Q: What is the target, and where does the binder sit?

A: It is a YdhG-like domain-containing protein from Rhodobacterales, possibly just one domain of it. The binder, a nanobody, sits on a patch of strands and loops. All structures and outcomes here are computed, and none comes from an experiment.

Q: The target sequence is: MDEVAEFLAKVEPPRRHAEASELDALFRKVTGWQPRFYKGGMLGYGRYDYTYASGRSGSTFATGFAPRKAKLSIYIMPGYANFDPILARLGKHSKGKSCLYLNKLADADTDVLAELVRAGLKDLNGHWPVQPT

The starting nanobody is: QVQLVETGGGLVQPGGSLKLSCAASGSIVEEIAMGWYRQAPGKQRELVATMSFLGRTNSEDSVKGRFTISRDNAKNTVYLQMNSLKPEDTAVYYCNADEDPYGFFSYWGQGTQVTVSS

This is the structural model for those sequences.
Amino acid sequence: MDEVAEFLAKVEPPRRHAEASELDALFRKVTGWQPRFYKGGMLGYGRYDYTYASGRSGSTFATGFAPRKAKLSIYIMPGYANFDPILARLGKHSKGKSCLYLNKLADADTDVLAELVRAGLKDLNGHWPVQPT
Amino acid sequence: QVQLVETGGGLVQPGGSLKLSCAASGSIVEEIAMGWYRQAPGKQRELVATMSFLGRTNSEDSVKGRFTISRDNAKNTVYLQMNSLKPEDTAVYYCNADEDPYGFFSYWGQGTQVTVSS
């Protein structure tokens, strides 16, 4: 069974399930990539290998989301570029240390969210090469 | 392995100030996102302030204007300047450093107690 389809089918409540499906469609359209399921309840799109000056390294998805019960977590690589001008147009949100939170998808302008995803990928690619999923 | 050691907590009167320090092992504060969290008794741990590896900062609404995160790269240390302290700021304050770019894995300090009481 497709891990992505299985994950999306289990997202609750029904409103969150619908929001996750809509986000998946948005991320697929914006990136042109397929999602991959990541443990911890996340869908990731694309990938990159990071290496810090210290020699610390790893791999992860380039962008993605997690449909949590209380909030939607949106994973844009924070801290590389100033995204405040885009965020100011997004609608109601809050920021975590390394992600963006939406209480519900309806709080956000989805065209602006797509713009943010594209901006994040462009910025990330300037630091580490971004690859398709 | 990254080790984080918080210092600077203590007892302070309402309206007072404290400056917390988080010393990190190695030269990592310029490579990873760092943050301050706090946990009051019986409450969930909550984010207070963040700093990206590029030095961009953010503070939560409940402390905005009163708390400022900063860093000293030469000392590999992140700070939290806390002004105009209120009794509701009473909590254990924890330093956190991301291991990966999204913070799915991270390092925690052991925490430092801040008590705001008359």
């Amino acid at each position: 069974m497709d891990e992505v389809a299985e994950f999306l089918a289990k997202v609750e409540p029904p409103r969150r399930h619908a929001e996750a499906s809509e986000l998946d469609a948005l991320f697929r359209k914006v990136t042109g990539w397929q999602p991959r399921f990541y443990k911890g309840g996340m869908l990731g799109y694309g990938r990159y290998d990071y290496t810090y000056a210290s020699g610390r390294s790893g791999s992860t998805f380039a962008t993605g989301f997690a449909p949590r019960k209380a909030k939607l977590s949106i994973y844009i690589m924070p801290g590389y570029a100033n995204f405040d001008p885009i965020l100011a147009r997004l609608g109601k949100h809050s920021k975590g240390k390394s992600c963006l939170y939406l209480n519900k998808l309806a709080d956000a302008d989805t065209d602006v969210l797509a713009e943010l995803v594209r901006a994040g990928l462009k910025d990330l690619n300037g630091h580490w090469p971004v690859q398709p999923t | 392995q990254v080790q984080l050691v918080e210092t600077g907590g203590g007892l302070v009167q309402p309206g007072g100030s404290l400056k917390l320090s988080c010393a990190a092992s190695g030269s990592i504060v310029e490579e990873i996102a760092m943050g301050w969290y706090r946990q009051a008794p019986g409450k969930q741990r909550e984010l207070v302030a963040t700093m990206s590896f590029l030095g961009r900062t953010n503070s939560e609404d409940s402390v905005k204007g009163r708390f400022t995160i900063s860093r000293d790269n030469a000392k590999n240390t992140v700070y939290l300047q806390m002004n105009s302290l209120k009794p509701e700021d009473t909590a254990v304050y924890y330093c956190n450093a991301d291991e990966d770019p999204y913070g799915f894995f991270s390092y925690w300090g052991q925490g430092t107690q801040v008590t705001v009481s008359s």

Numbering runs sequentially along each chain, with no antibody scheme. The first variant takes binder Glu31 to Asp and Ser52 to Tyr. Glu31 packs and hydrogen-bonds along target Tyr52 to Ser54 and forms a salt bridge with target Arg56; Ser52 touches target Gly79. Does the pair tend to improve or spoil binding?

A: It is predicted to improve it, and becomes the reference, the best design so far. Asp31 keeps the hydrogen bonds, though here not the salt bridge. Binder Tyr52 rests on Gly79, where the absent side chain may leave room for a ring. Neither change can be credited alone.

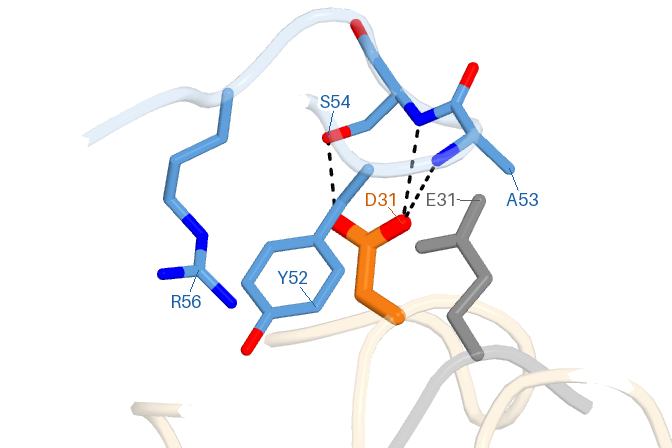
Binder Glu31 to Asp beside target Tyr52, Ala53, Ser54 and Arg56, with the old side chain gray, the new one orange and target residues blue. In every panel, a dashed line is a polar contact in that particular model; the text follows the consensus of the predictions, so the two can differ.

Q: What happens if binder Tyr52, lying on target Gly79, goes to Glu?

A: Predicted binding gets much weaker, and no reliable pose emerges. A carboxylate probably suits this uncharged stretch of backbone poorly.

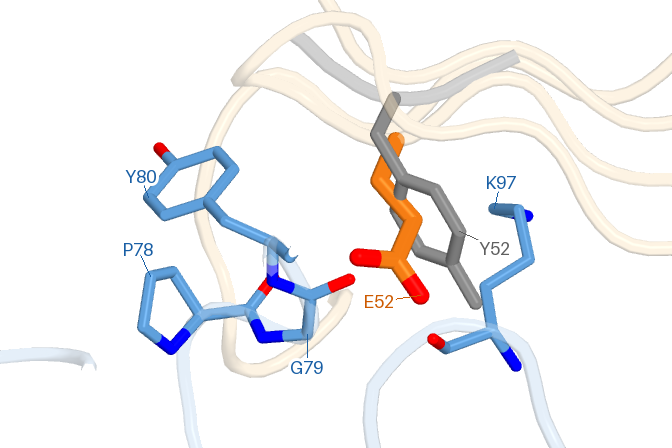
Binder Tyr52 to Glu, overlaid on the earlier pose, near target Gly79, Tyr80 and Lys97.

Q: Binder Gly35 just grazes target Lys97. Does Gly35 to Ala reduce affinity?

A: No, predicted affinity stays about as is, so the reference stands. The added methyl packs against Lys97 while binder Leu47 loses that contact, perhaps an even trade.

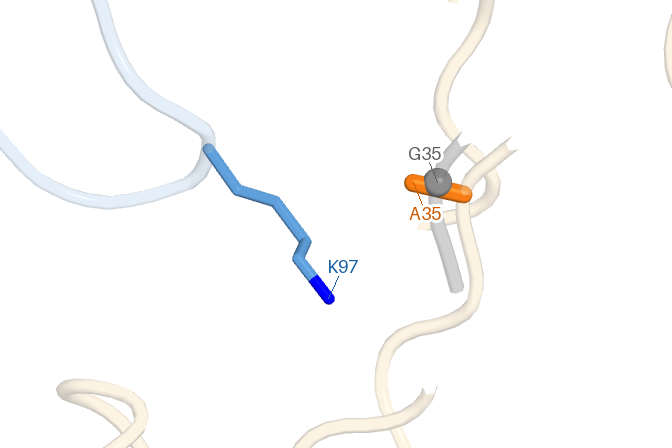
Binder Gly35 to Ala beside target Lys97.

Q: Next come binder Tyr52 to Ser and Phe53 to Ala. The tyrosine covers target Gly79, and the phenylalanine touches target Tyr52, Tyr80 and Trp128. How does binding change?

A: It erodes badly in the prediction, leaving the binder's placement uncertain. Removing both rings probably strips away too much contact surface.

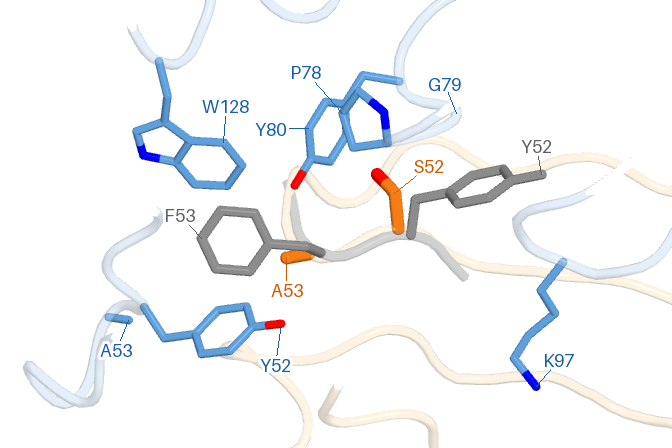
Binder Tyr52 to Ser and Phe53 to Ala, overlaid on the earlier pose, near target Tyr52, Gly79, Tyr80 and Trp128.

Q: Binder Phe53 meets those target aromatics, while Phe105 has no lasting contact. After Phe53 to Arg and Phe105 to Leu, does the binder attach better?

A: Yes, it is expected to, and this becomes the reference. Arg53 packs on and hydrogen-bonds to target Tyr52, despite the like charge of target Arg56 nearby. Binder Asp31 adds a backbone hydrogen bond to that arginine, and Leu105 stays off the target. Arginine's flat, polar end may suit a tyrosine neighbor, but neither change is isolated.

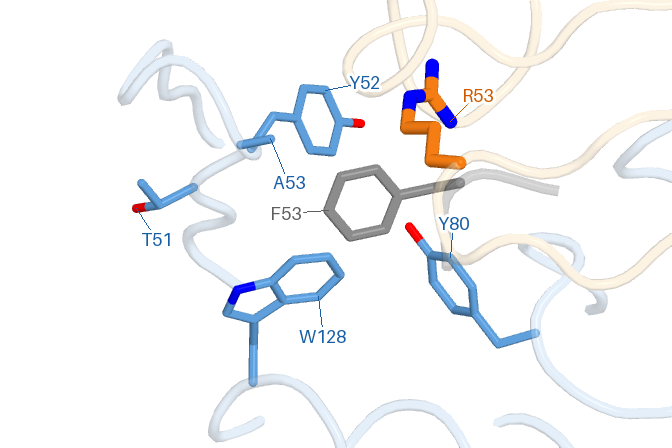
Binder Phe53 to Arg near target Tyr52, Tyr80 and Trp128.

Q: Consider binder Met34 to Asp and Arg56 to Leu. The methionine brushes target Lys97, and the arginine lies against target Asn82. Do they raise, lower or preserve binding?

A: They lower predicted binding sharply, with no dependable pose. Position 34 usually points into a nanobody's core, where a charge would be costly, and leucine gives up a polar side chain beside a polar loop. Either could be responsible.

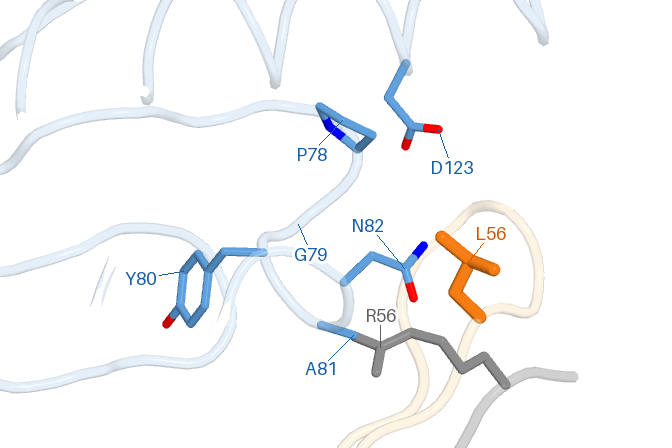
Binder Arg56 to Leu near target Gly79, Ala81 and Asn82.

Q: Binder Leu54 touches target Tyr80, and Asp98 forms a salt bridge with target Lys97. Do Leu54 to Phe and Asp98 to Asn improve or spoil binding?

A: They spoil it badly in the model. The binder shifts: Phe54 meets target Pro129, Asn98 moves to target Tyr80, and Asp31 loses its bonds to target Ser54. Neutralizing the partner of Lys97 may release an anchor, though the bulkier Phe54 could contribute.

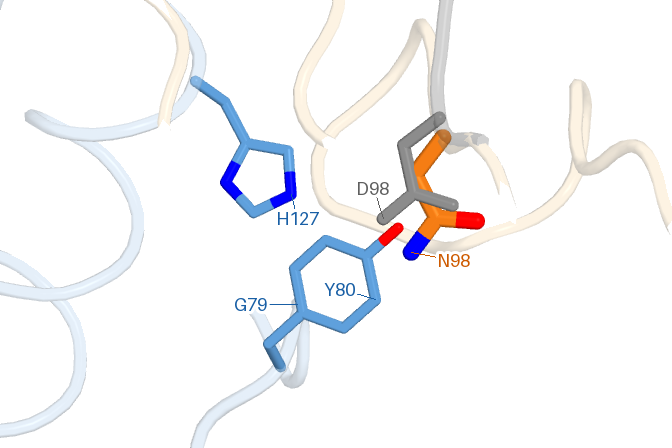
Binder Asp98 to Asn near target Gly79, Tyr80 and His127, with the old binder overlaid on the new pose.

Q: What happens with binder Glu30 to Ser, given that the glutamate hardly reaches target Ala53?

A: Predicted binding gets weaker. Ser30 makes no stable contact, neighboring Asp31 loses its salt bridge and backbone bond to target Arg56, and binder Arg53 loses its hydrogen bond to target Tyr52. The effect appears indirect, perhaps through loop positioning.

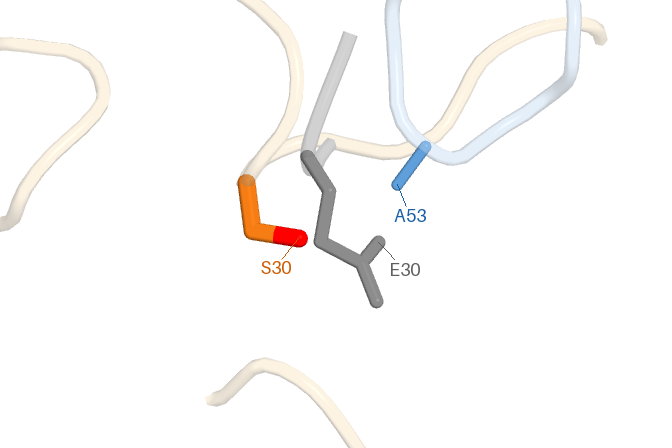
Binder Glu30 to Ser beside target Ala53.

Q: In the reference, binder Asp31 bonds to target Ala53, Ser54 and Arg56, salt bridge included, and Leu54 touches target Tyr80. Do Asp31 to His and Leu54 to Thr reduce affinity?

A: Yes, they reduce the predicted affinity. Thr54 still meets Tyr80, but His31 merely rests on Ala53. The lost hydrogen bonds are the likelier cause, and a new salt bridge from binder Glu99 to target Arg56 does not appear to compensate.

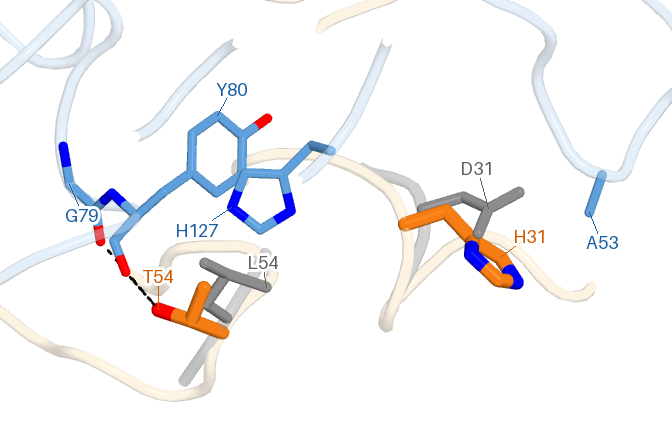
Binder Asp31 to His and Leu54 to Thr near target Ala53, Tyr80 and His127, with the old binder overlaid on the new pose.

Q: From those same contacts, how do binder Asp31 to Thr and Leu54 to Met change binding?

A: They erode modelled binding. Met54 keeps target Tyr80 and reaches His127, but Thr31 only skims target Tyr52. Again the polar network is gone, suggesting a hydroxyl cannot stand in for the carboxylate.

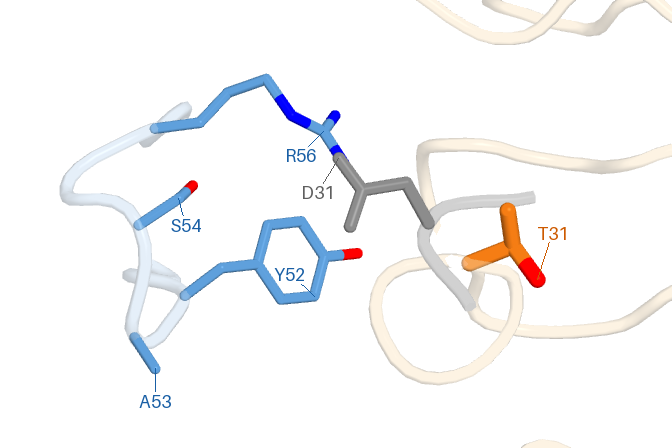
Binder Asp31 to Thr near target Tyr52, Ala53, Ser54 and Arg56.

Q: Binder Gly35 grazes target Lys97, while Pro101 packs on target Tyr50 and Thr60 and bonds through its backbone to Ser98. After Gly35 to Tyr and Pro101 to Thr, does the binder attach better?

A: No, it is predicted to attach far less well, and no pose is trustworthy. Tyrosine may overfill a space that accepts alanine, and losing proline may loosen CDR3, the third binding loop.

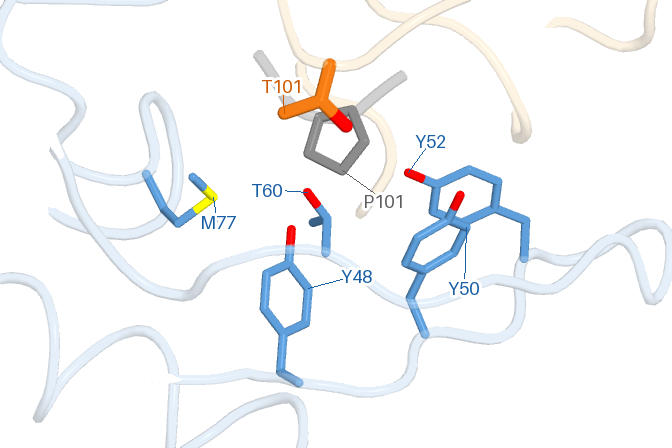
Binder Pro101 to Thr near target Tyr48, Tyr50 and Thr60.

Q: Consider binder Glu30 to Asp and Met34 to Gln, where the old residues only brush target Ala53 and Lys97, respectively. Is binding raised, lowered or preserved?

A: It is lowered greatly in the prediction. Asp30 makes no steady contact, Gln34 still brushes Lys97, and binder Asp31 and Arg53 lose hydrogen bonds to target Arg56 and Tyr52, respectively. These shifts hardly explain so large a drop; a polar residue in the core might.

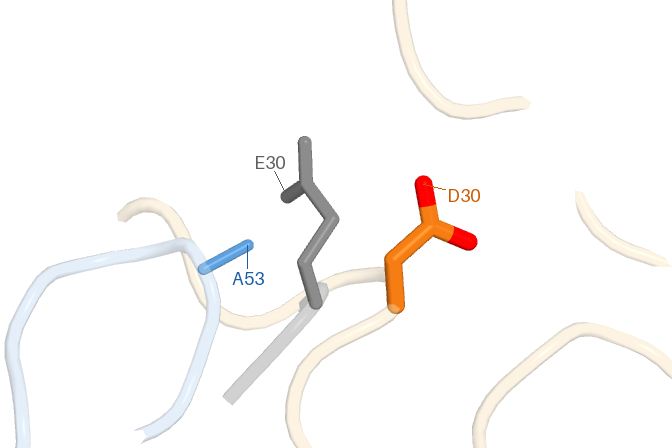
Binder Glu30 to Asp beside target Ala53.

Q: Binder Tyr52 now covers target Gly79 and hydrogen-bonds to the Lys97 backbone, while binder Arg53 engages target Tyr52. Do Tyr52 to Glu and Arg53 to Ile improve or spoil binding?

A: They are computed to spoil it severely. The pose moves, leaving Glu52 without a steady partner and Ile53 barely reaching target Met42. Glu52 alone already does comparable damage, so this says little about isoleucine.

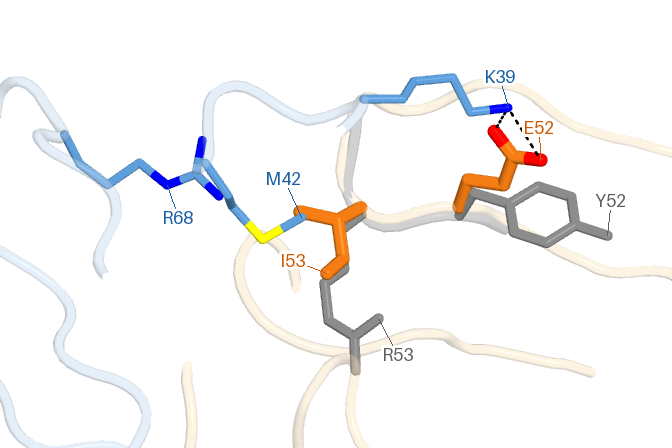
Binder Tyr52 to Glu and Arg53 to Ile near target Lys39, Met42 and Arg68, with the old binder overlaid on the new pose.

Q: What happens with binder Gly35 to Leu, at the edge of target Lys97, plus Leu54 to Met, against target Tyr80?

A: Predicted binding gets much weaker, without a convincing pose. The earlier Met54 variant retains a pose, so crowding at position 35 is the stronger suspect.

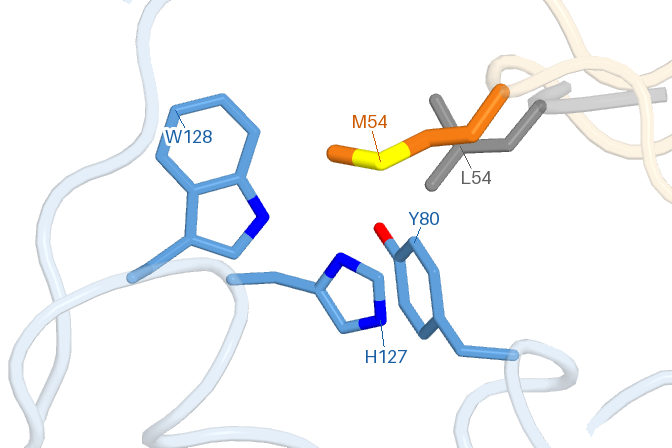
Binder Leu54 to Met near target Tyr80, His127 and Trp128.

Q: Binder Phe104 packs against target Met42 and Tyr75. Does Phe104 to Ile reduce affinity?

A: No, it raises predicted affinity, and the variant becomes the reference. Ile104 keeps only Met42. Binder Tyr52 gains packing on target Lys97, while Arg53 loses its hydrogen bond to target Tyr52. A smaller hydrophobic side chain may seat more comfortably, but the contacts do not clearly explain the gain.

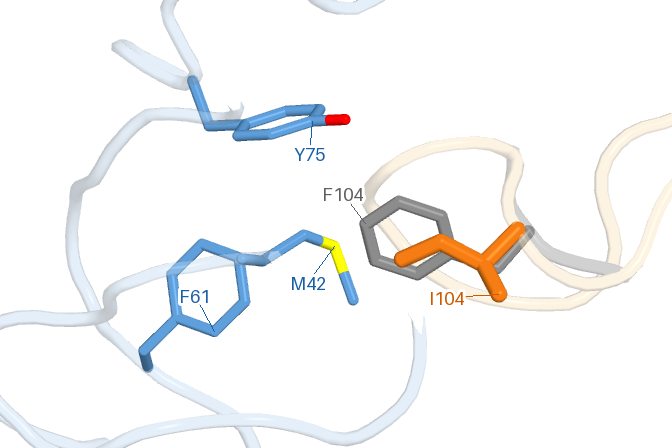
Binder Phe104 to Ile near target Met42, Phe61 and Tyr75.

Q: Binder Ile32 scarcely meets target Arg56. Binder Tyr102 packs on target Thr60, Phe61 and Tyr75 and hydrogen-bonds to the Phe61 and Ala62 backbone. How do Ile32 to Leu and Tyr102 to Asn change binding?

A: They leave predicted binding roughly as is, and the reference stays. Leu32 makes no lasting contact. Asn102 still touches Phe61 and hydrogen-bonds to target Thr60 and, through its backbone, Ser98, which may offset the missing ring.

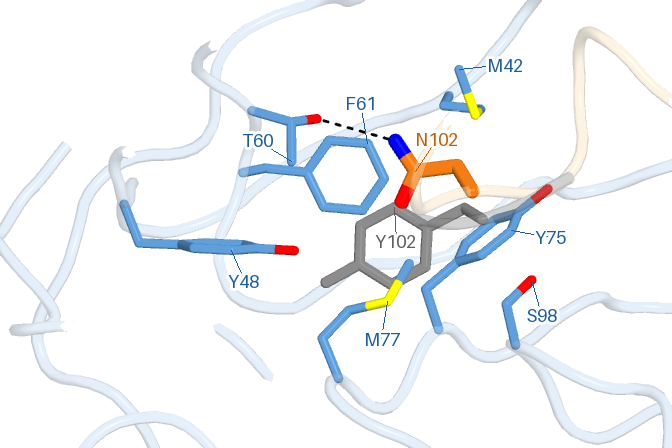
Binder Tyr102 to Asn near target Thr60, Phe61, Tyr75 and Ser98.

Q: Binder Asp98 pairs with target Lys97, and Tyr102 sits against target Thr60, Phe61 and Tyr75. After Asp98 to Tyr and Tyr102 to Ile, does the binder attach better?

A: No, far less well in the model. Tyr98 packs on target Lys97 and Ser98 without a salt bridge. Ile102 finds hydrophobic neighbors, including target Met42 and Met77, but has no polar side chain. Packing seems a poor substitute for the lost charge and hydrogen bonds, though the changes cannot be separated.

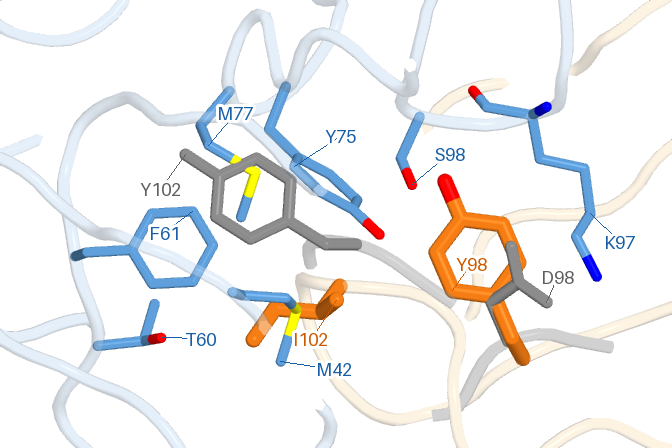
Binder Asp98 to Tyr and Tyr102 to Ile near target Met42, Phe61, Tyr75, Met77, Lys97 and Ser98.

Q: Consider binder Asp31 to Tyr, where the aspartate bonds to target Ala53, Ser54 and Arg56. Does it raise, lower or preserve binding?

A: It lowers predicted binding steeply. Tyr31 holds no steady contact, and binder Ile28 leaves target Ser54. This lone change supports the inference that the loop needs a compact carboxylate here.

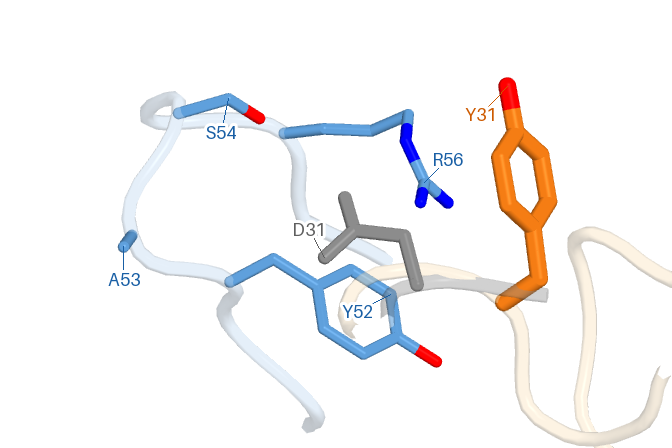
Binder Asp31 to Tyr near target Tyr52, Ala53, Ser54 and Arg56.

Q: Which design is best overall?

A: The one carrying Glu31 to Asp, Ser52 to Tyr, Phe53 to Arg, Phe104 to Ile and Phe105 to Leu. It is predicted to bind far better than the start, with moderate confidence in its interface.

Its sequence is: QVQLVETGGGLVQPGGSLKLSCAASGSIVEDIAMGWYRQAPGKQRELVATMYRLGRTNSEDSVKGRFTISRDNAKNTVYLQMNSLKPEDTAVYYCNADEDPYGILSYWGQGTQVTVSS

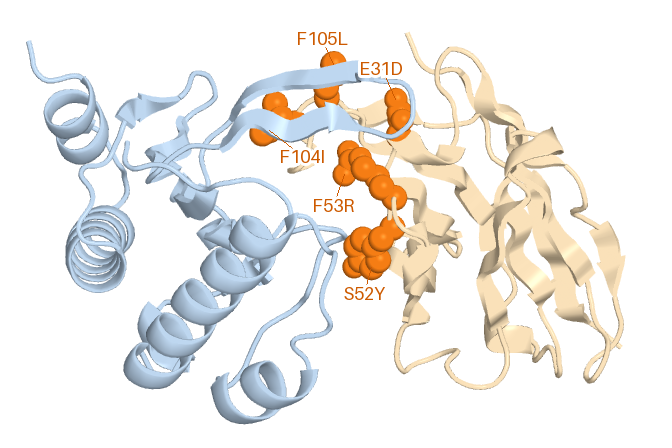
The whole final complex, with the target pale blue, the binder pale orange and side chains that differ from the start as orange spheres.

Q: What does this target want from a binder?

A: The predictions favor acidic anchors: binder Asp31 against target Ala53, Ser54 and Arg56, and binder Asp98 against target Lys97, which binder Tyr37 and Asn96 also hydrogen-bond. They favor binder Tyr52 over target Gly79, Arg53 on target Tyr52, Leu54 on target Tyr80, and isoleucine over phenylalanine at 104, beside target Met42. Binder Pro101 on target Tyr50 appears worth keeping, as does a side chain at 102 that can hydrogen-bond near target Thr60 and Phe61.

They disfavor Glu at binder position 52, Tyr at 31 and Ser at 30. On weaker evidence, from paired changes, they also argue against removing the charge at 98 or 56, a polar residue at 34, and anything as bulky as leucine at 35.